Student: The target is the HPt domain-containing protein from Actibacterium atlanticum: MLWLEDEPLHLDPERMAGFYVDLGEAQAQVAMARSMSALRRKLGRAAMHNANENWNSLARTARSIATIADPLGLSSLSAVARDVARTAEAEDHVALAATMARLERVSDRSFKMMSQMQHF

The starting minibinder is: MDEIIREYEGLSREEKAEVLAEVFAEGAELFQYLYRQGKDLDPDAGRKVKKVMRRQFEKVVREFAAR

Here is the predicted structure of the unmutated complex.
């Protein structure tokens, strides 16, 4: 089994539901859109930090991604972002390359899923 | 649809959370199925996901409202 390309995408529907109920439909839609935009910007920064070998900045950015993703119920994105932070801090370049590739794939899938579910 | 939304708005916080959790689970399930089939980029994929989510919303709201 390939550990990288076939990883299931996990969503926490109870946590996502709580987000929507607590804010109400209209405000939740706005906040979700804002959060997704912030995640896209931070993923771009993470890629830049990785390319520039700025490991401390990469780790901070990855933790920020996880902090945004967790309350939205984007569990897989949060988990892989934490893995990027951990491998960047350890300066384990082989593991870091793998976790960065996972981050890119998981985030792309998460964005596609959320786009298809928004405004149902 | 306006009627179903009014019924939803009348539910308790816990009932609303249960409704939406089932809706999001249903949408995520179909997305993952389409993704595994290589159909997530089909032009109608988003429409299909939203359609099952709306049907689930109506179904679960009506189940609570009928109590």
């Amino acid at each position: 089994m390939l550990w990288l390309e076939d990883e299931p995408l996990h969503l926490d529907p109870e946590r996502m539901a709580g987000f929507y109920v607590d804010l109400g439909e209209a405000q939740a839609q706005v906040a979700m859109a804002r959060s997704m935009s912030a995640l896209r910007r931070k993923l771009g920064r993470a890629a830049m930090h990785n390319a520039n070998e700025n490991w401390n900045s990469l780790a901070r950015t990855a933790r920020s991604i996880a902090t945004i993703a967790d309350p939205l119920g984007l569990s897989s994105l949060s988990a892989v972002a934490r893995d990027v932070a951990r491998t960047a801090e350890a300066e384990d370049h082989v593991a870091l390359a793998a976790t960065m590739a996972r981050l890119e794939r998981v985030s792309d899938r998460s964005f596609k899923m959320m786009s298809q579910m928004q405004h149902f | 649809m306006d009627e179903i939304i009014r019924e939803y708005e009348g539910l308790s916080r816990e009932e609303k959370a249960e409704v939406l959790a089932e809706v999001f689970a249903e949408g995520a399930e179909l997305f993952q199925y389409l993704y595994r089939q290589g159909k997530d980029l089909d032009p109608d994929a988003g429409r299909k996901v939203k359609k099952v989510m709306r049907r689930q919303f109506e179904k679960v709201v009506r189940e609570f409202a009928a109590r």

All structures and changes in binding described here are predictions, not measurements.

Can I order G46A without worrying about a predicted loss of binding?

Tutor: No, binding likely drops sharply. G46, in the binder's third helix, only grazes target Q116, and with alanine there the binder cannot be placed reliably. That slight contact doesn't explain so large a loss. Glycine stays.

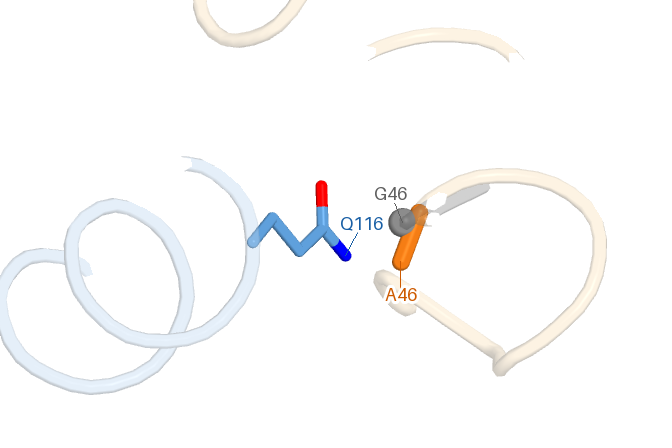
G46A overlaid on the earlier design's pose, with the old residue gray, the new one orange and target Q116 blue. Only one of the repeated predictions is pictured each time, with dashes for its possible hydrogen bonds; a bond that most other predictions lack is treated as absent in the text.

Student: Is R13P tolerated without loss of predicted affinity?

Tutor: No, much of the predicted affinity is lost. R13, in the binder's second helix, forms a salt bridge with target D22. Proline has no charge to pair with that acid and also constrains the backbone; either could explain why no convincing complex emerges.

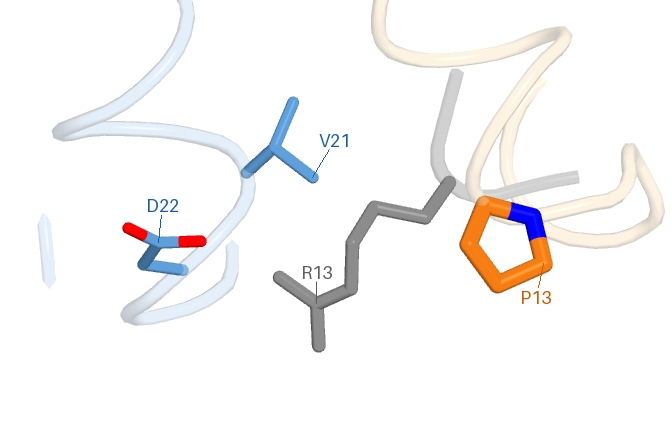
R13P overlaid on the earlier pose, with target V21 and D22.

Student: Will K50Q let the binder engage the target more strongly?

Tutor: No, it is predicted to engage far less strongly. From the third helix, K50 hydrogen-bonds to the backbone of target Q116 and lies against Q116, H119 and F120. The variant's placement is uncertain. Glutamine, shorter and neutral, may be unable to reproduce that arrangement.

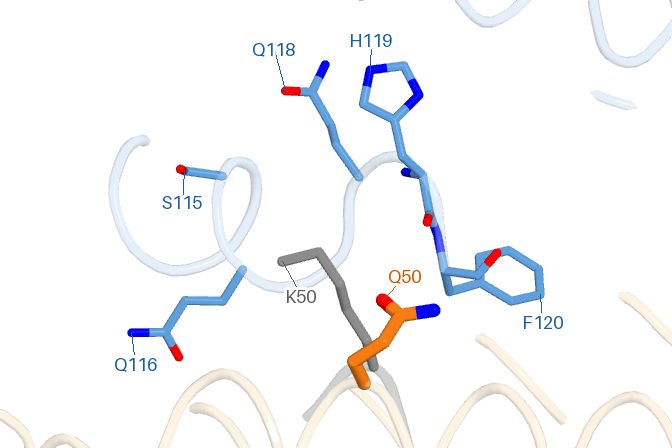
K50Q overlaid on the earlier pose, with target S115, Q116, Q118, H119 and F120.

Student: In which direction does F24R push binding?

Tutor: Steeply downward, in the prediction. F24, midway along the second helix, nestles against target P13, M16, A17 and Y20. Arginine yields no dependable bound structure, plausibly because it brings a charge into a largely nonpolar patch.

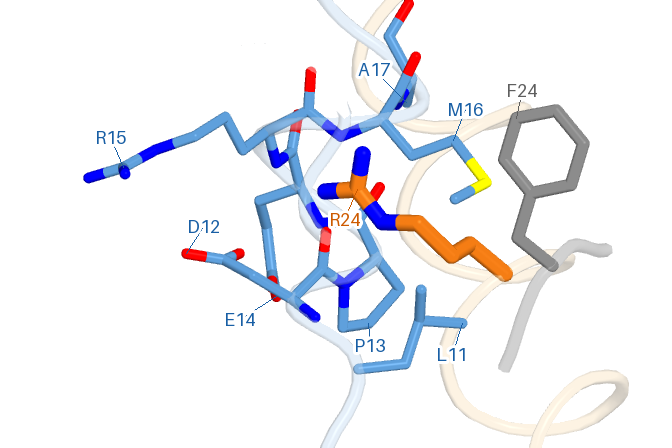
F24R overlaid on the earlier pose, with target residues L11 through A17.

Student: Up, down, or flat: binding after Q32I?

Tutor: Down, by a large computed margin. Q32, on the second helix, touches target L9 and hydrogen-bonds to both its backbone and target R109. Isoleucine's side chain can make neither bond, which may be why the binder finds no clear position.

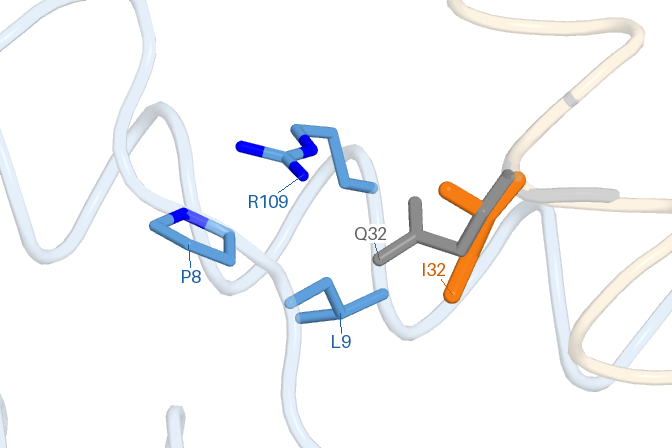
Q32I overlaid on the earlier pose, with target P8, L9 and R109.

Student: Gain, loss or no change from Y35E?

Tutor: A predicted gain. Y35, further along the second helix, rests against target R109. Glutamate keeps that contact and adds a salt bridge, suggesting that this arginine is better served by an opposite charge than by an aromatic ring. This variant becomes the running best, and Y35E carries forward.

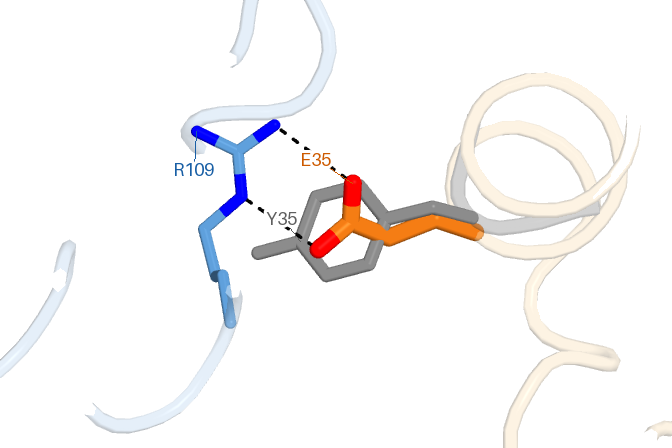
Y35E beside target R109.

Student: Can I order A45T and expect to keep binding?

Tutor: No, expect a steep drop from the running best. A45, in the third helix, just brushes target Q116, and the threonine variant has no trustworthy placement. A beta-branched side chain suits helices less well than alanine, but the contacts themselves offer little explanation.

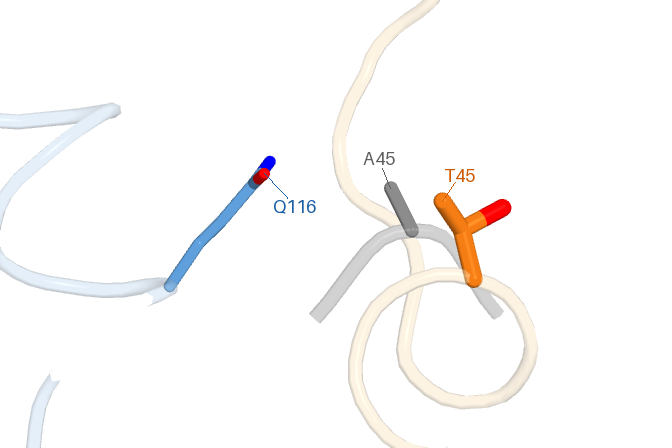
A45T overlaid on the earlier pose, with target Q116.

Student: Is F31D tolerated without loss of modelled affinity?

Tutor: No, modelled affinity falls a long way. The ring of F31, on the second helix, lies against target K112, M113 and Q116. With aspartate, the complex is unresolved. Despite the nearby lysine, a small acid probably cannot replace the ring's broad nonpolar surface.

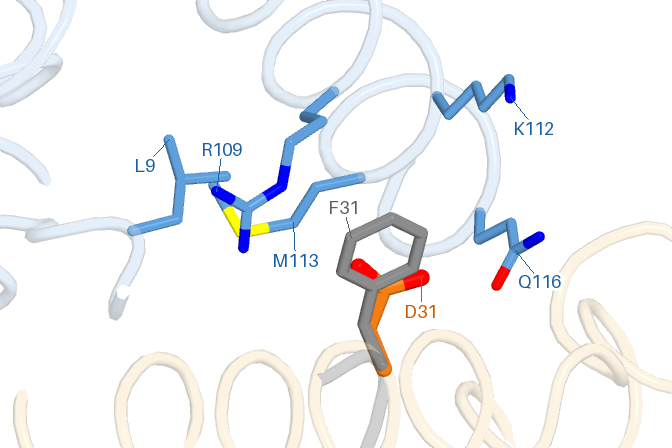
F31D overlaid on the earlier pose, with target L9, R109, K112, M113 and Q116.

Student: Will Y8L let the binder engage more strongly?

Tutor: No, much less strongly, according to the prediction. Y8 sits in the first helix and only skims target V21, yet leucine leaves the binding arrangement in doubt. Tyrosine might support the binder's own fold; its target contact doesn't account for the result.

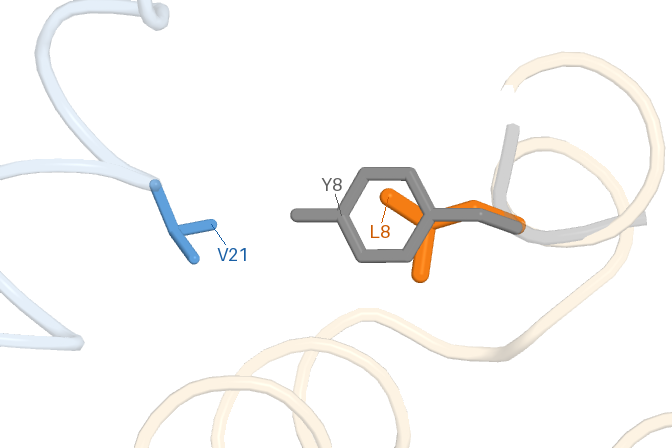
Y8L overlaid on the earlier pose, with target V21.

Student: In which direction does the binder mutation A17R push binding?

Tutor: Upward, as modelled. This second-helix alanine hardly reaches the target's A17 and V21. Arginine extends along target G18 and V21 and forms a salt bridge with D22, the acid that binder R13 also pairs with. Both reach and charge probably help. The running best is now Y35E+A17R.

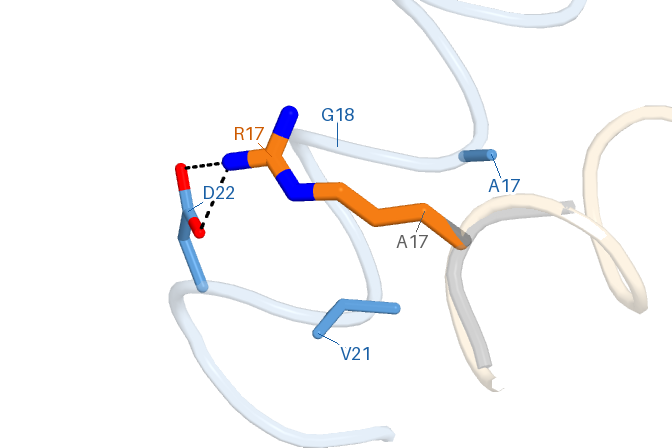
Binder A17R with target A17, G18, V21 and D22.

Student: Up, down, or flat after D40A?

Tutor: Predicted binding is about flat. D40, in the loop between the second and third helices, makes a salt bridge with target K112 and a hydrogen bond from its own backbone to target Q116. Alanine loses the bridge but keeps the backbone bond, while binder R13 gains contact with target V21. The bridge appears dispensable, though the running best keeps D40.

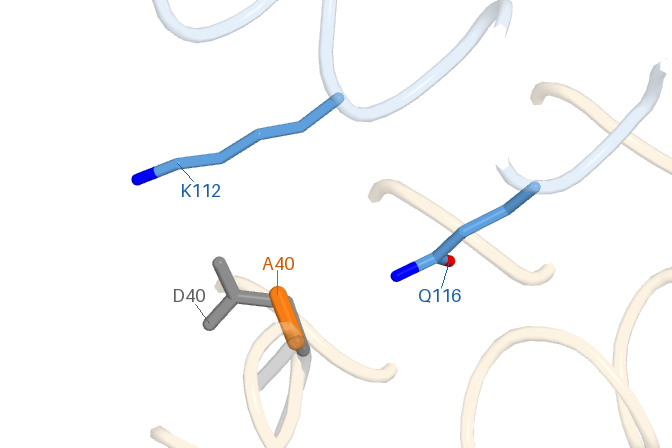
D40A with target K112 and Q116.

Student: Gain, loss or no change from G46A on this running best?

Tutor: Essentially no predicted change. Where glycine grazes target Q116, alanine now settles against it, without enough benefit to be kept. The same mutation is very damaging in the starting design. Perhaps the interface with Y35E+A17R is more forgiving, so a mutation's effect can depend on the sequence around it.

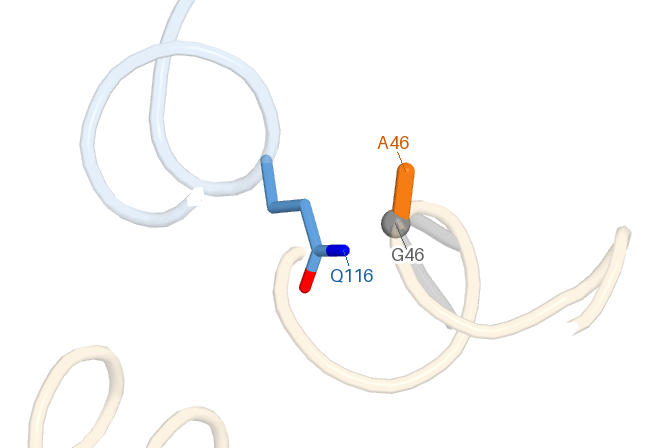
G46A beside target Q116.

Student: Can I order F24I without an expected loss of binding?

Tutor: Yes, binding is expected to hold about steady. In the running best, F24 contacts target M16, A17, Y20 and M117. Isoleucine keeps M16 and A17, gives up Y20 and M117, and picks up P13. Set beside F24R, this suggests that hydrophobic character matters more here than a ring.

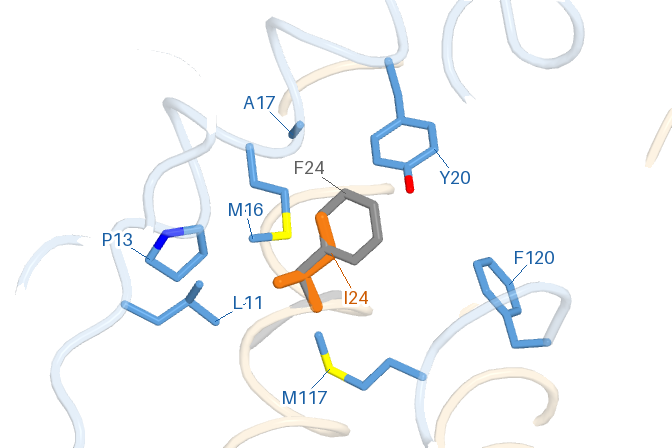
F24I with target L11, P13, M16, A17, Y20, M117 and F120.

Student: Is F24Y tolerated without loss of computed affinity?

Tutor: Yes, with computed affinity about unchanged. Tyrosine meets target M16, A17, Y20 and M117 just as phenylalanine does. Its hydroxyl seems to be accommodated without adding anything, and F24 stays.

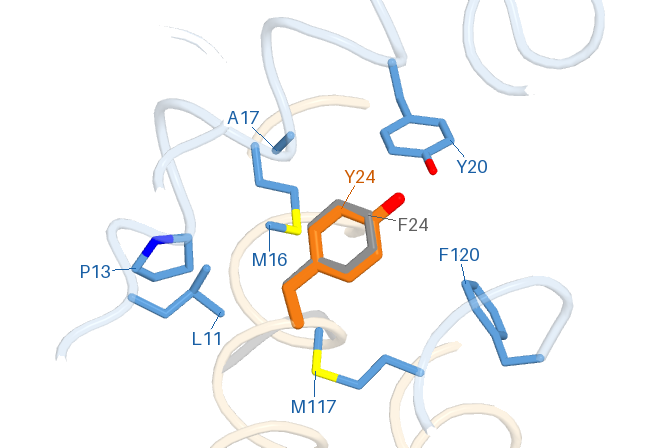
F24Y with target L11, P13, M16, A17, Y20, M117 and F120.

Student: Will D40H let the binder engage more strongly?

Tutor: No, about as strongly in the prediction. Histidine gives up the salt bridge to target K112 while the loop's backbone still bonds to target Q116. That bond apparently survives a bulkier side chain as well as a smaller one.

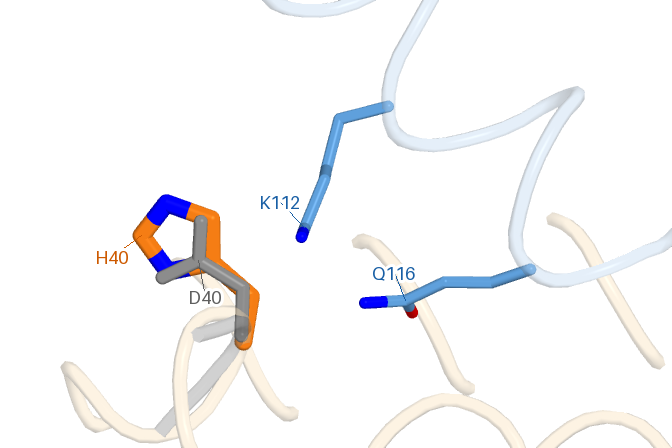
D40H with target K112 and Q116.

Student: In which direction does D40S push binding?

Tutor: Nowhere much; modelled binding stays put. Serine likewise drops the bridge to target K112 and retains the backbone bond to target Q116. A salt bridge can contribute little when water solvates the separate charges well, which may be the case here. None of these replacements is carried forward.

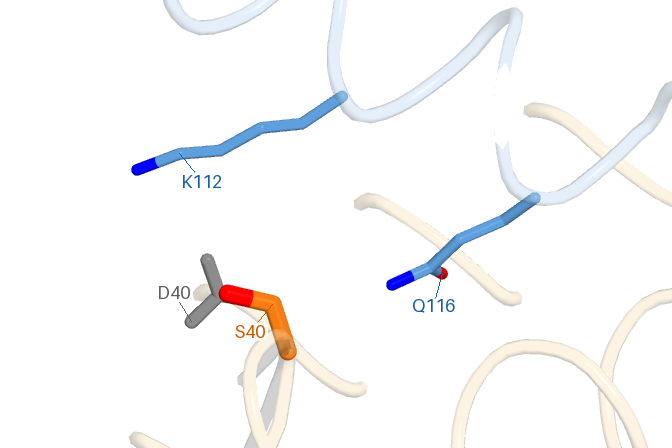
D40S with target K112 and Q116.

Student: Up, down, or flat: binding after A21R?

Tutor: Roughly flat, as computed. Alanine and arginine at this second-helix position both lie against target P13 and E14. Meanwhile, binder R17 gains a salt bridge with target E14 and loses contact with target G18. Those shifts may cancel, and A21 stays.

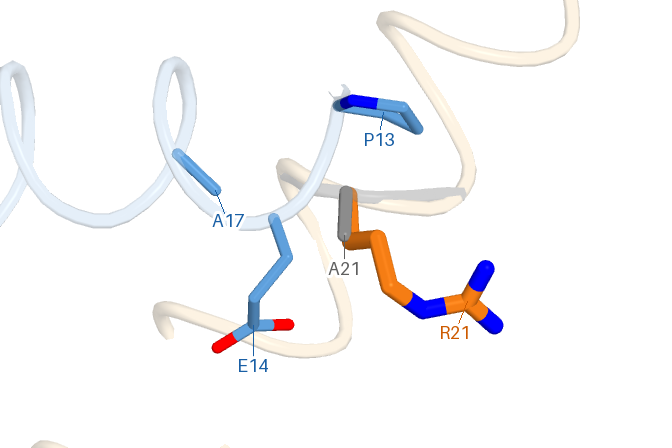
A21R with target P13, E14 and A17.

Student: Gain, loss or no change from V23E?

Tutor: A large predicted loss. V23, on the second helix, touches target F120, as do binder K50, M53, R54 and F57. With glutamate, no credible bound arrangement appears. Putting a carboxylate into the packing around that aromatic ring is probably costly.

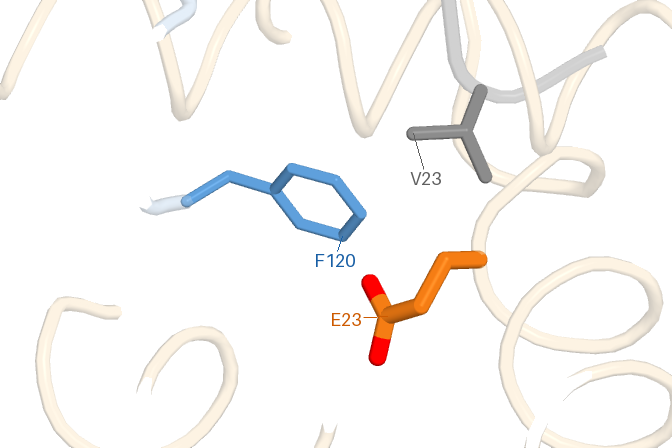
V23E overlaid on the earlier pose, with target F120.

Student: Can I order F31M without worrying about predicted binding?

Tutor: No, binding likely drops, though less drastically than with F31D. Methionine still meets target K112, M113 and Q116, but packing disappears elsewhere: binder F24 against target M117, binder A28 against target L11, and binder E35 against target R109. The rigid ring may seat the second helix better than a flexible chain does. F31 stays.

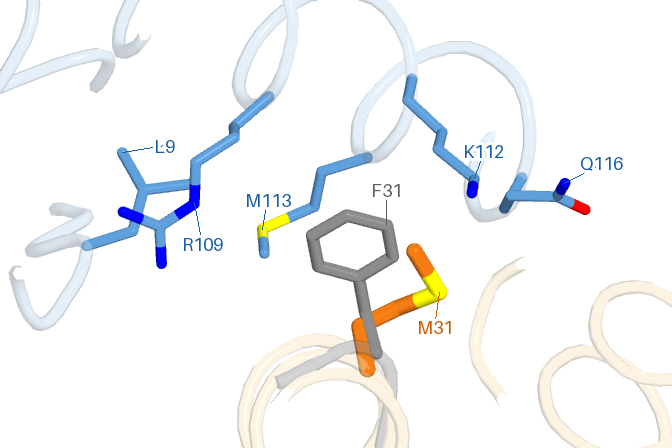
F31M with target L9, R109, K112, M113 and Q116.

Student: Which design is best overall?

Tutor: Y35E+A17R, which is predicted to bind better than the starting design. Its sequence is: MDEIIREYEGLSREEKREVLAEVFAEGAELFQYLERQGKDLDPDAGRKVKKVMRRQFEKVVREFAAR

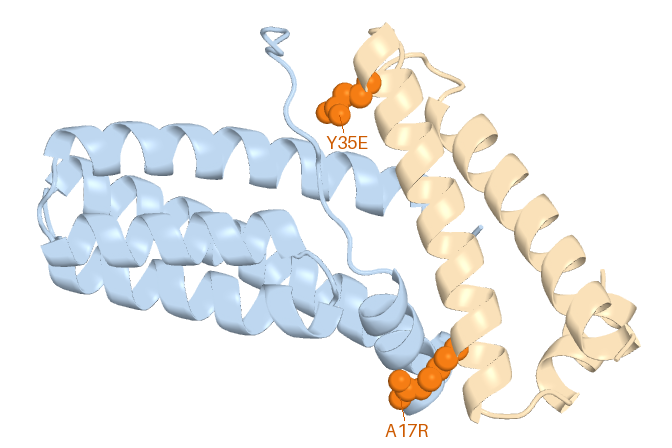
The final complex, with the target pale blue, the binder pale orange and the side chains of Y35E+A17R as orange spheres.

Student: What does this target want from a binder?

Tutor: The predictions favor a nonpolar center flanked by complementary charges. On the binder's second helix, that means arginines at 13 and 17 facing target D22, and glutamate at 35 facing target R109. Between them, position 24 takes phenylalanine, tyrosine or isoleucine against target M16 and A17, position 31 prefers phenylalanine against target K112, M113 and Q116, and valine at 23 suits target F120.

They also favor keeping binder Q32 and K50, whose side chains hydrogen-bond to the target backbone at L9 and Q116. Binder position 40 is permissive, and 21 accepts alanine or arginine, so a salt bridge gained or lost need not change predicted binding.

The predictions argue against charges in the nonpolar contacts at binder positions 23, 24 and 31, and against proline at 13. Light contact is no guarantee of freedom either: Y8L and A45T both fare very poorly, and G46A is tolerated only in the improved design.